Mutating an antibody Fv against ubiquitin-related modifier 1

The target was ubiquitin-related modifier 1 from Pleosporineae: MSDDATIPITIEFSGGLEILFANQKKYNLSLPTKDESGEPATVAFLVRYLCDHIMKDPRKELFVLDDTVRPGILVLINEADWELEGEDKYQVQKDDHIMFVSTLHGG

The starting Fv, numbered sequentially along each chain: VH: DVQLQESGPSLVKPSQTLSLTCSVTGDISPFSMLSWIRKFPGNRLEYMGFVVGRSITVYNPSLKSRISITRDTSKNQYYLDLNSVTTEDTATYYCANDDFDYWGQGTLVTVSA VL: DIVLTQSPATLSVTPGNSVSLSCRASQSVFEFLHWYQQKSHESPRLLIKYISESASGIPSRFSGSGSGTDFTLSINSVETEDFGMYFCQQDLFGQITFGGGTKLEIK

In silico complex, binder last:
């Protein structure tokens, strides 16, 4: 009933990103199927949702820069690099497993 | 439980390619992330790089021209290739998971003429 | 590159006494500092993660402290099985480096 507009997904954080999310590496989320504008939920929306509703640490710059994940964060959608799936524009699907990995960042 | 084991030749000649295998058994997360680390004589540890997902790699910049890390999901195996080795690549090589709480036993590779 | 400097290089201790091992970073690594033990002929063993969080199965006599650039591993009442090498490691932004190590010798 209350979940008419949500889909289940799995989110995973690695490379130290989990510290922004209560040191929890894996989240099972019920993601709204529509973004703030009523359009289908994309990875861009997912990133905002994580910052607004899940993140416990105020240091958003360790995760986001210029409205997307910061340089040096790898995004995997079901084991594939998100660049192969349309990056921010990928429409999130039921049972997706999306992983964020912090890697080398120029210093 | 996850178990990791390195295998490969213990002696490699200079200028050749050092090739190692990490065999993984046990429960592995959907995003199997595997790192390679080496320990030089004198106890200095160096992080070499990792592979994650289907074929995504990140390498230590000091090695990026010589290193390749790959995986074969059907065999649950991960591979390290280090090209153009010198005696300074003599080290004990380890594979480890993403949290570094599971390590292989290590394998000593000597580079010598 | 972030350099981790460990001191002392060698520390001799009588079992039952307490010791502290130092690790200094060339720049702030925030909370991204971890400690490992490596005994002779063994693989490294994770002891402490994120400055002070004990890894699974680690005896309570091991504790970590510090912040920013200065970190300490403390071993209360050293036991004979504790001798070996101890390494600090940082992974700020996924950039991984290790300290040079401290050798703990039991008198």
């Amino acid at each position: 009933m209350s979940d008419d507009a949500t889909i289940p997904i799995t989110i995973e954080f690695s490379g130290g990103l989990e510290i922004l999310f209560a040191n929890q590496k894996k989240y099972n989320l019920s993601l709204p199927t529509k973004d703030e504008s009523g359009e289908p939920a994309t990875v861009a929306f997912l990133v905002r949702y994580l910052c607004d509703h899940i993140m416990k640490d105020p240091r958003k710059e360790l995760f986001v820069l210029d409205d997307t994940v910061r340089p040096g964060i790898l995004v995997l959608i079901n084991e594939a690099d998100w660049e192969l799936e349309g990056e921010d524009k990928y429409q999130v699907q039921k049972d997706d497993h999306i992983m964020f990995v912090s890697t080398l960042h120029g210093g | 439980d996850v178990q990791l084991q390195e295998s490969g030749p213990s002696l490699v000649k200079p200028s050749q390619t050092l090739s190692l295998t990490c065999s993984v058994t046990g429960d592995i997360s959907p995003f199997s992330m595997l790192s390679w680390i080496r320990k030089f004589p004198g106890n200095r540890l160096e992080y070499m790089g990792f592979v994650v997902g289907r074929s995504i790699t990140v390498y230590n910049p000091s090695l990026k021209s010589r290193i390749s890390i790959t995986r074969d999901t059907s065999k649950n195996q991960y591979y390290l290739d280090l090209n153009s080795v010198t005696t300074e690549d003599t080290a004990t090589y380890y594979c480890a998971n993403d949290d570094f709480d599971y390590w292989g036993q290590g394998t000593l590779v000597t580079v010598s003429a | 590159d972030i350099v981790l400097t460990q001191s002392p290089a060698t520390l001799s201790v009588t079992p039952g006494n307490s010791v502290s091992l130092s690790c200094r970073a060339s720049q702030s690594v925030f909370e991204f500092l971890h400690w490992y033990q490596q005994k002779s002929h063994e693989s490294p063993r994770l002891l402490i993660k994120y400055i002070s969080e004990s890894a699974s199965g680690i005896p309570s006599r091991f504790s970590g402290s510090g912040s920013g650039t200065d970190f300490t591993l403390s071993i209360n009442s050293v036991e004979t099985e504790d001798f070996g090498m101890y390494f600090c490691q940082q992974d700020l932004f996924g950039q991984i480096t290790f300290g040079g190590g401290t050798k703990l010798e039991i008198k």

All structures and binding effects here were predicted from computer models, not measured.

1. The first variant combined heavy-chain Phe31→Lys (CDR-H1), Gly53→Arg and Arg54→Phe (CDR-H2) with light-chain Asp91→Leu (CDR-L3). Phe31 had lain against target Leu76, Glu79 and Met99, and Arg54's backbone had hydrogen-bonded to Glu79. Predicted affinity fell sharply. No reliable complex emerged, leaving the cause unclear.

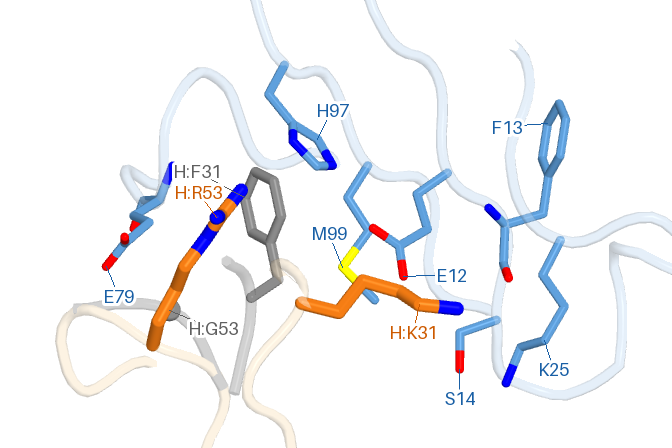
Heavy-chain Phe31→Lys and Gly53→Arg, overlaid on the earlier pose near target Glu79 and Met99, with old side chains gray, new ones orange and target residues blue. The close-ups each come from a single predicted structure, whose polar contacts are dashed; the text follows the consensus of the predictions, so the two can differ.

2. Heavy-chain Phe50→Leu (CDR-H2) replaced a ring touching target Leu74, while light-chain Asp91→Glu lengthened a residue grazing target Gly15. Predicted binding hardly moved, so the starting Fv remained the working design. Leu50 lost the contact, perhaps offset by a new hydrogen bond from heavy-chain Asp98 to target Ser14.

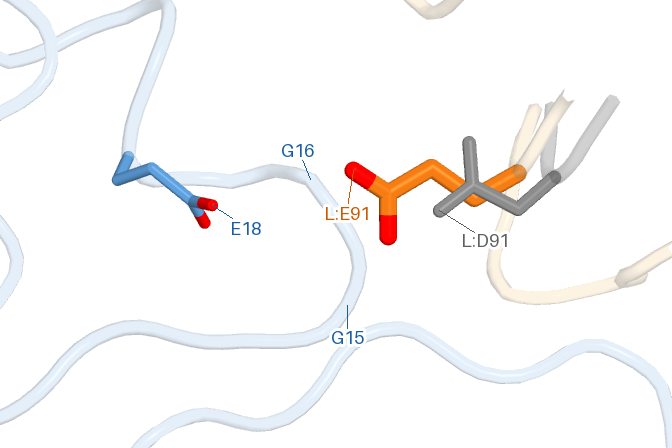
Light-chain Asp91→Glu beside target Gly15, Gly16 and Glu18.

3. Next came heavy-chain Ile56→Phe (CDR-H2) and Asp99→Leu (CDR-H3), with light-chain Gln27→Ala (CDR-L1) and Phe93→Lys (CDR-L3). On the target, Ile56 had contacted Leu74 and Leu76, Asp99 had paired with Lys25, and Phe93 with Leu62 and His105. The variant was predicted to bind far worse and could not be placed reliably. Disturbing several anchors together was probably too much.

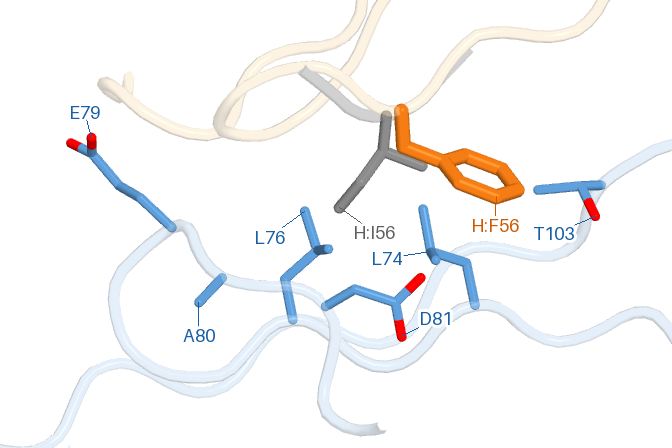
Heavy-chain Ile56→Phe near target Leu74, Leu76 and Asp81.

4. Heavy-chain Arg54→Gln and Asp99→Asn neutralized the residues that bonded to target Glu79 and Lys25. Predicted affinity held level, and neither was kept. Gln54 retained the backbone bond, which needs no particular side chain, and Asn99 exchanged a salt bridge for a hydrogen bond.

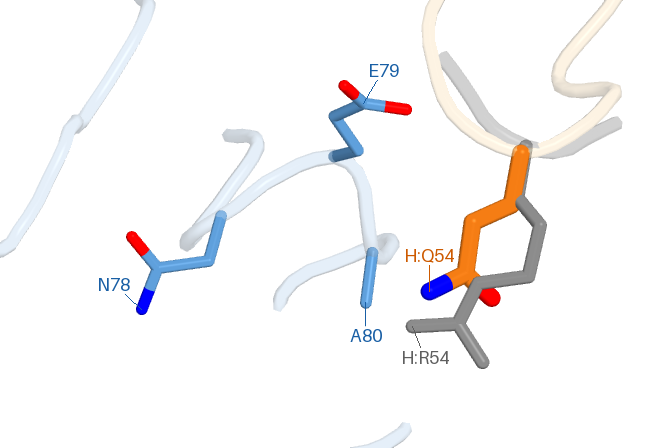
Heavy-chain Arg54→Gln beside target Glu79 and Ala80.

5. Heavy-chain Val52→Phe (CDR-H2) enlarged a residue on target Leu76, and light-chain Phe32→Ser (CDR-L1) shrank one on target Gly16 and Ile19. The pair was predicted to bind worse. Phe52 reached further, to target Leu74 and Val101, but Ser32 only brushed its partners, suggesting that helical Ile19 needed hydrophobic cover.

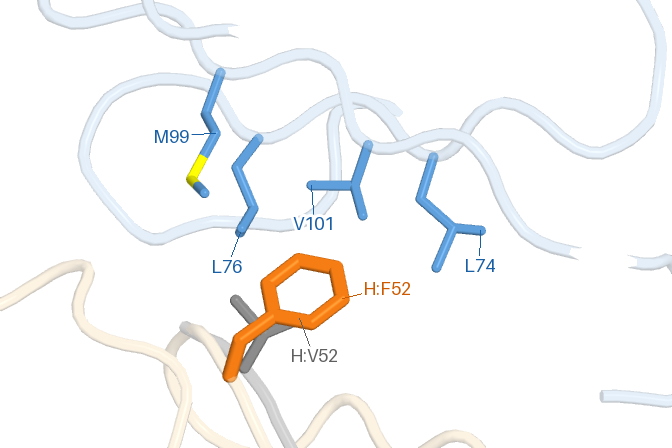
Heavy-chain Val52→Phe among target Leu74, Leu76 and Val101.

6. This variant carried heavy-chain Phe50→Trp, Gly53→Asp and Asp98→Phe (CDR-H3), plus light-chain Gly94→Phe (CDR-L3). Asp98 had formed a salt bridge with target Lys25, Phe50 had touched Leu74, and both glycines had skimmed the target. Predicted affinity dropped. The bridge vanished, as did heavy-chain Arg54's bond to target Glu79, possibly because Asp53 put an acid beside that glutamate.

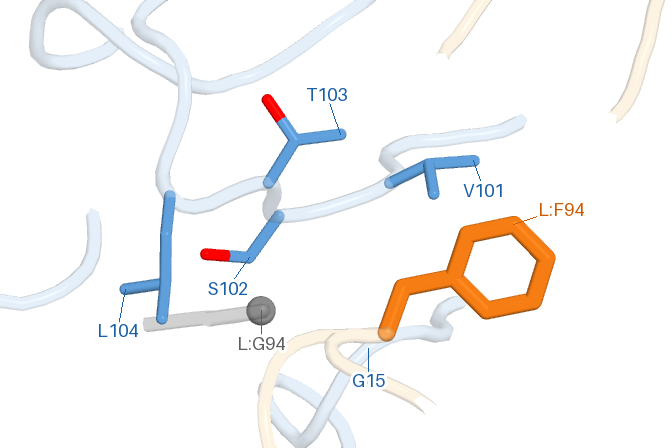
Light-chain Gly94→Phe near target Gly15 and Ser102.

7. Heavy-chain Gly53→Met, Arg54→Ile and Ile56→Met reworked the loop facing target Leu76 and Glu79, while light-chain Tyr50→Ser (CDR-L2) replaced a hydrogen-bond partner of target Glu18. Modelled binding was far worse. Without a dependable structure, no single mutation could be blamed.

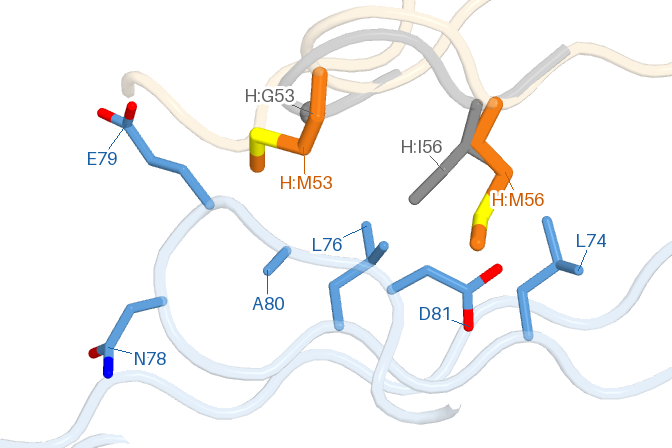
Heavy-chain Ile56→Met and Gly53→Met near target Leu76, Glu79 and Asp81.

8. Heavy-chain Met33→Ile (CDR-H1) altered a residue barely reaching target Ser14 and Val101, and light-chain Phe93→Tyr added a hydroxyl to the ring on target Leu62 and His105. This variant was predicted to bind better and became the working design. Ile33 settled on target Met99 and Val101, plausibly suiting that hydrophobic strand. Tyr93 met target Leu62 and Arg70, though it gave up a backbone bond to Leu104. Either mutation could have contributed.

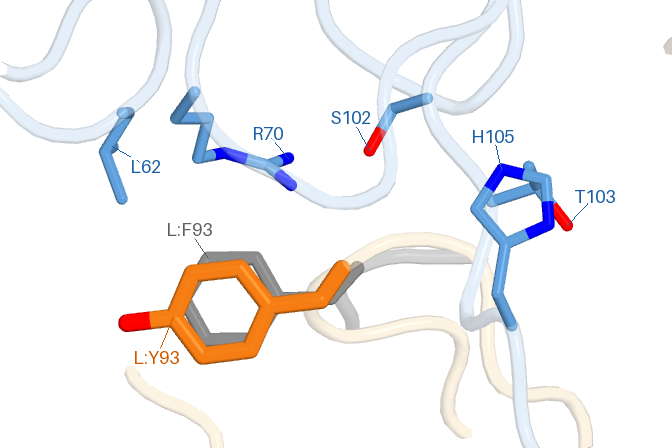
Light-chain Phe93→Tyr among target Leu62, Arg70 and His105.

9. Heavy-chain Arg54→Tyr, at target Glu79, was paired with light-chain Phe32→Leu, at target Gly16 and Ile19. Predicted affinity rose, and both were carried forward. Tyr54 kept the backbone bond and extended to target Ala80, while Leu32 preserved the hydrophobic cover. Heavy-chain framework Arg71 gained a salt bridge to target Glu79, perhaps taking over as its positive neighbour.

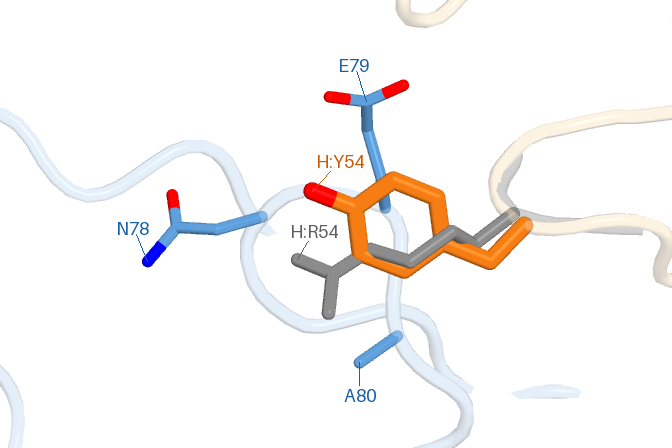
Heavy-chain Arg54→Tyr beside target Glu79 and Ala80.

10. Heavy-chain Ser32→His (CDR-H1) changed a residue with no lasting target contact, and Val58→His (CDR-H2) one grazing target Leu74 and Thr103. The prediction was essentially unchanged, and the working design stood. His58 rested on Thr103 and His32 found no partner, apparently adding little.

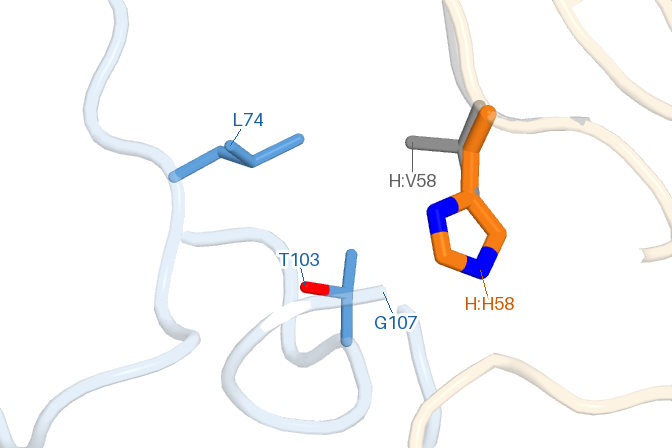
Heavy-chain Val58→His near target Leu74 and Thr103.

11. Heavy-chain Pro30→Leu (CDR-H1) and light-chain Phe30→Leu (CDR-L1) replaced residues that skimmed target Glu79 and leaned on target Leu62, respectively. Predicted affinity stayed about the same, and neither was retained. Light-chain Leu30 switched to target Ile19, seemingly an even trade of hydrophobic partners, while heavy-chain Leu30 made no stable contact.

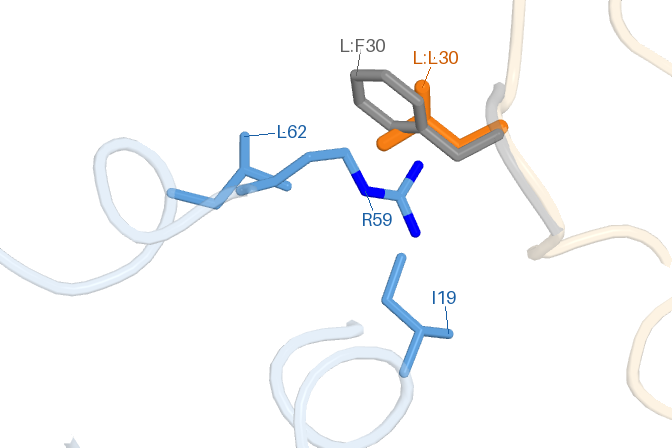
Light-chain Phe30→Leu near target Ile19 and Leu62.

12. Heavy-chain Tyr54→Asp replaced the ring on target Glu79 and Ala80, alongside light-chain Gly94→Ala, where the backbone had bonded to target Gly15. Predicted affinity fell. Ala94 bonded to target Ser102 instead. Asp54 kept its backbone bond but lost Ala80 and brought negative charge close to Glu79, making repulsion a likely cause.

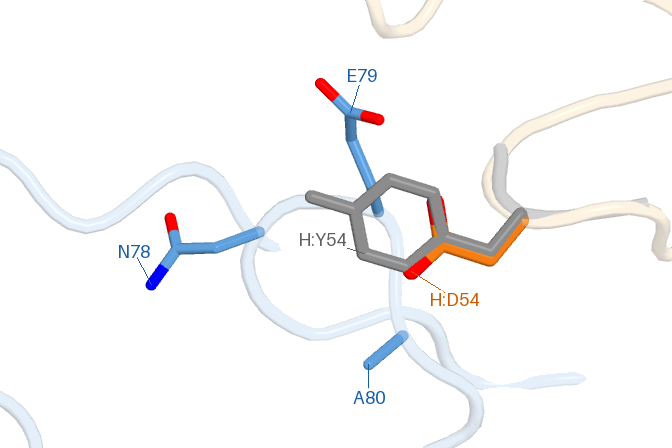
Heavy-chain Tyr54→Asp beside target Glu79 and Ala80.

13. Heavy-chain Phe31→Ile and Tyr54→Phe came with light-chain Asp91→Phe and Gly94→Ser. Phe31 had touched target Asn78, Glu79 and His97, Tyr54 Glu79 and Ala80, and Gly94 Gly15, while Asp91 had sat near the like-charged Glu18. The combination was predicted to bind better and became the working design. Ile31 lost contact and Phe54 behaved like tyrosine. Phe91 covered target Gly16, and Ser94 bonded to target Ser102 through both backbone and hydroxyl. Less repulsion and added hydrogen bonding probably helped, though no mutation was isolated.

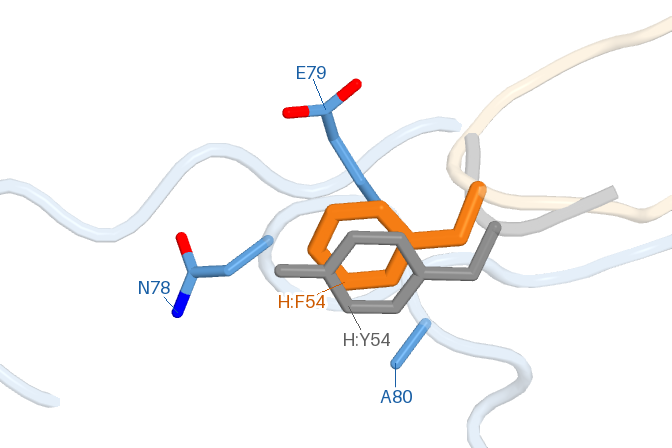
Heavy-chain Tyr54→Phe beside target Asn78, Glu79 and Ala80.

14. Heavy-chain Gly53→Ile added bulk near target Leu76 and Glu79. Light-chain Tyr50→Trp replaced a residue that bonded to target Glu18 and lay against Ile19 and Asn23. Predicted affinity plunged, and no credible binding mode remained. Crowding at either site was possible, but unproven.

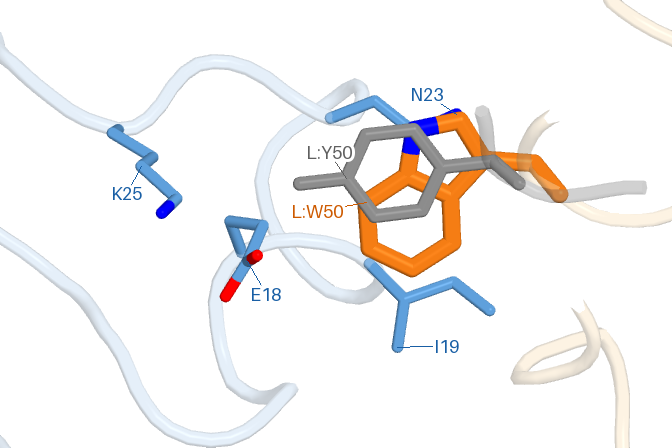
Light-chain Tyr50→Trp near target Glu18, Ile19 and Asn23.

15. Heavy-chain Phe54→Ile and Asp99→Glu, facing target Glu79 and Lys25, joined light-chain Phe91→Tyr, at target Gly16, and Tyr93→Val. Tyr93 had by now made backbone bonds to target Gly15 and Leu104 and touched Arg70. The variant was predicted to bind worse. Glu99 formed no salt bridge, Ile54 lost Ala80, and Val93 kept only packing on Leu104. Light-chain Ser94 also released target Ser102, hinting that the ring at 93 had braced CDR-L3.

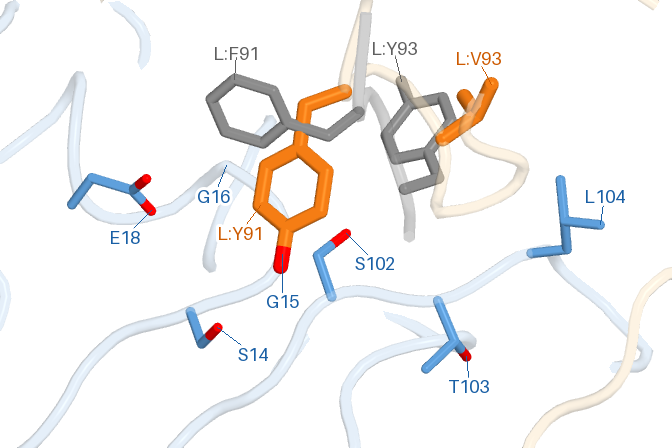
Light-chain Tyr93→Val and Phe91→Tyr near target Gly15, Gly16 and Leu104.

16. Heavy-chain Ile56→Ala trimmed a contact with target Leu76 and Asp81. Light-chain Tyr50→Glu, Glu53→Val (CDR-L2) and Phe91→Tyr altered the partners of target Glu18, Asn23 and Gly16. Predicted binding weakened. Tyr91 gained a hydrogen bond to Glu18, but this was probably outweighed: Glu50 faced that same acid, Val53 lost its bond to Asn23, and Ala56 scarcely reached the target.

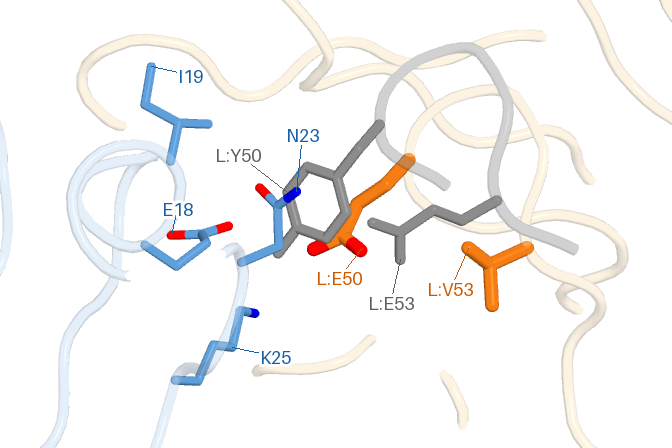
Light-chain Tyr50→Glu and Glu53→Val near target Glu18 and Asn23.

17. Heavy-chain Gly53→Lys, at the edge of target Leu76 and Glu79, accompanied Thr57→Ser, a CDR-H2 position without regular contact. Predicted affinity declined. Lys53 merely brushed target Glu12 and His97, while heavy-chain Phe54 and Arg71 lost their bonds to Glu79. Every variant replacing Gly53 had fared worse, suggesting that the loop needed glycine's small size or flexibility, although it was never mutated alone.

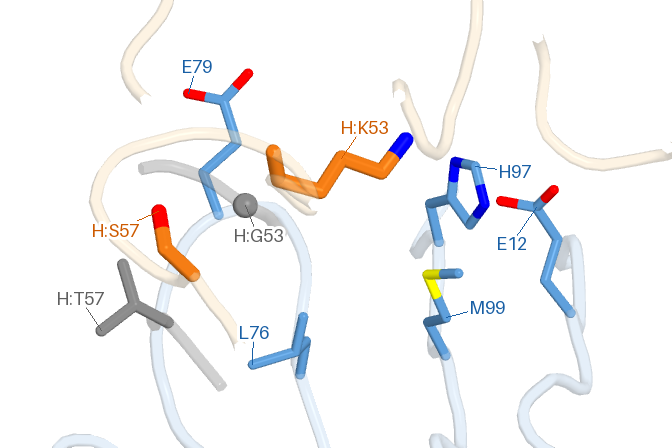
Heavy-chain Gly53→Lys and Thr57→Ser with target Glu12, Glu79 and His97.

18. Heavy-chain Ser32→Val and Asp99→His were combined with light-chain Leu32→Phe and Phe91→Ile. Ser32 had come to hydrogen-bond target Glu12, Asp99 had bridged to Lys25, Leu32 had covered Gly16 and Ile19, and Phe91 Gly16. The variant was predicted to bind far worse. Phe32 kept its contacts, but Val32 could not bond to Glu12, His99 offered Lys25 a hydrogen bond without the charge pair, and Ile91 left Gly16. These losses probably added up.

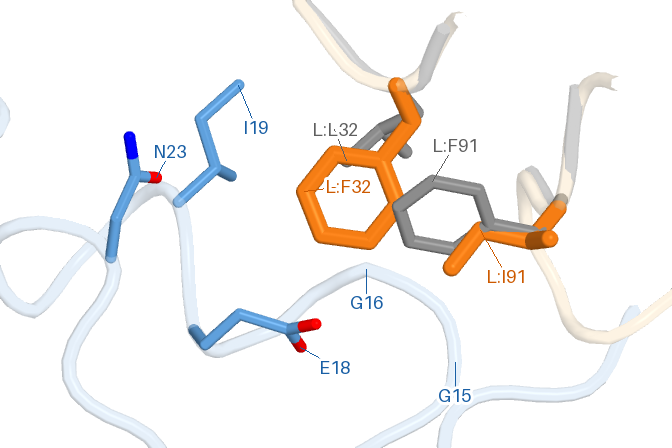
Light-chain Leu32→Phe and Phe91→Ile near target Gly16, Glu18 and Ile19.

Variant 13 was the best overall, predicted to bind far better than the starting Fv through a confidently modelled interface. It carried heavy-chain Phe31→Ile, Met33→Ile and Arg54→Phe, and light-chain Phe32→Leu, Asp91→Phe, Phe93→Tyr and Gly94→Ser.

Its sequence was: VH: DVQLQESGPSLVKPSQTLSLTCSVTGDISPISILSWIRKFPGNRLEYMGFVVGFSITVYNPSLKSRISITRDTSKNQYYLDLNSVTTEDTATYYCANDDFDYWGQGTLVTVSA VL: DIVLTQSPATLSVTPGNSVSLSCRASQSVFELLHWYQQKSHESPRLLIKYISESASGIPSRFSGSGSGTDFTLSINSVETEDFGMYFCQQFLYSQITFGGGTKLEIK

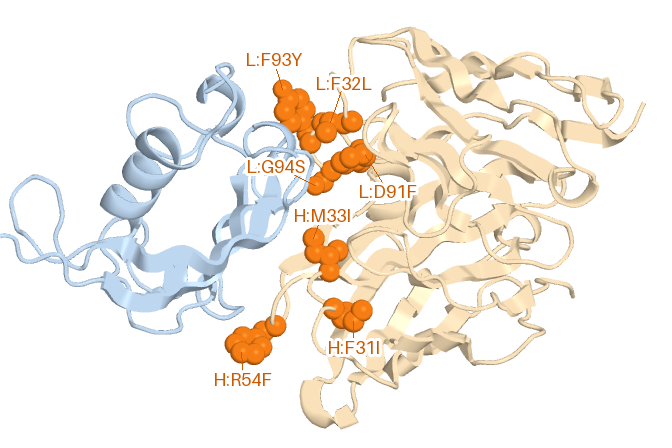
The final complex, with the target pale blue, the binder pale orange and side chains differing from the start as orange spheres.

The predictions favored hydrophobic side chains at heavy-chain 33, 52 and 56, over the target strands bearing Leu76 and Met99. They favored an aromatic ring at heavy-chain 54 on target Glu79 and Ala80, with Arg71 supplying positive charge. Heavy-chain Asp98 and Asp99 paired with target Lys25, though asparagine at 99 was tolerated, and Ser32 bonded to target Glu12.

In the light chain, they favored Leu32 over target Ile19, Glu31 opposite Arg59, Tyr50 at Glu18 and Glu53 at Asn23. CDR-L3 did best with rings at 91 and 93 and serine at 94, engaging target Gly15, Gly16 and the stretch from Ser102 to Leu104.

The predictions argued against acids facing target Glu18 or Glu79, shrinking hydrophobic contacts to alanine or serine, and replacing heavy-chain Gly53 or light-chain Tyr50. Because mutations always came in groups, each preference remained an inference.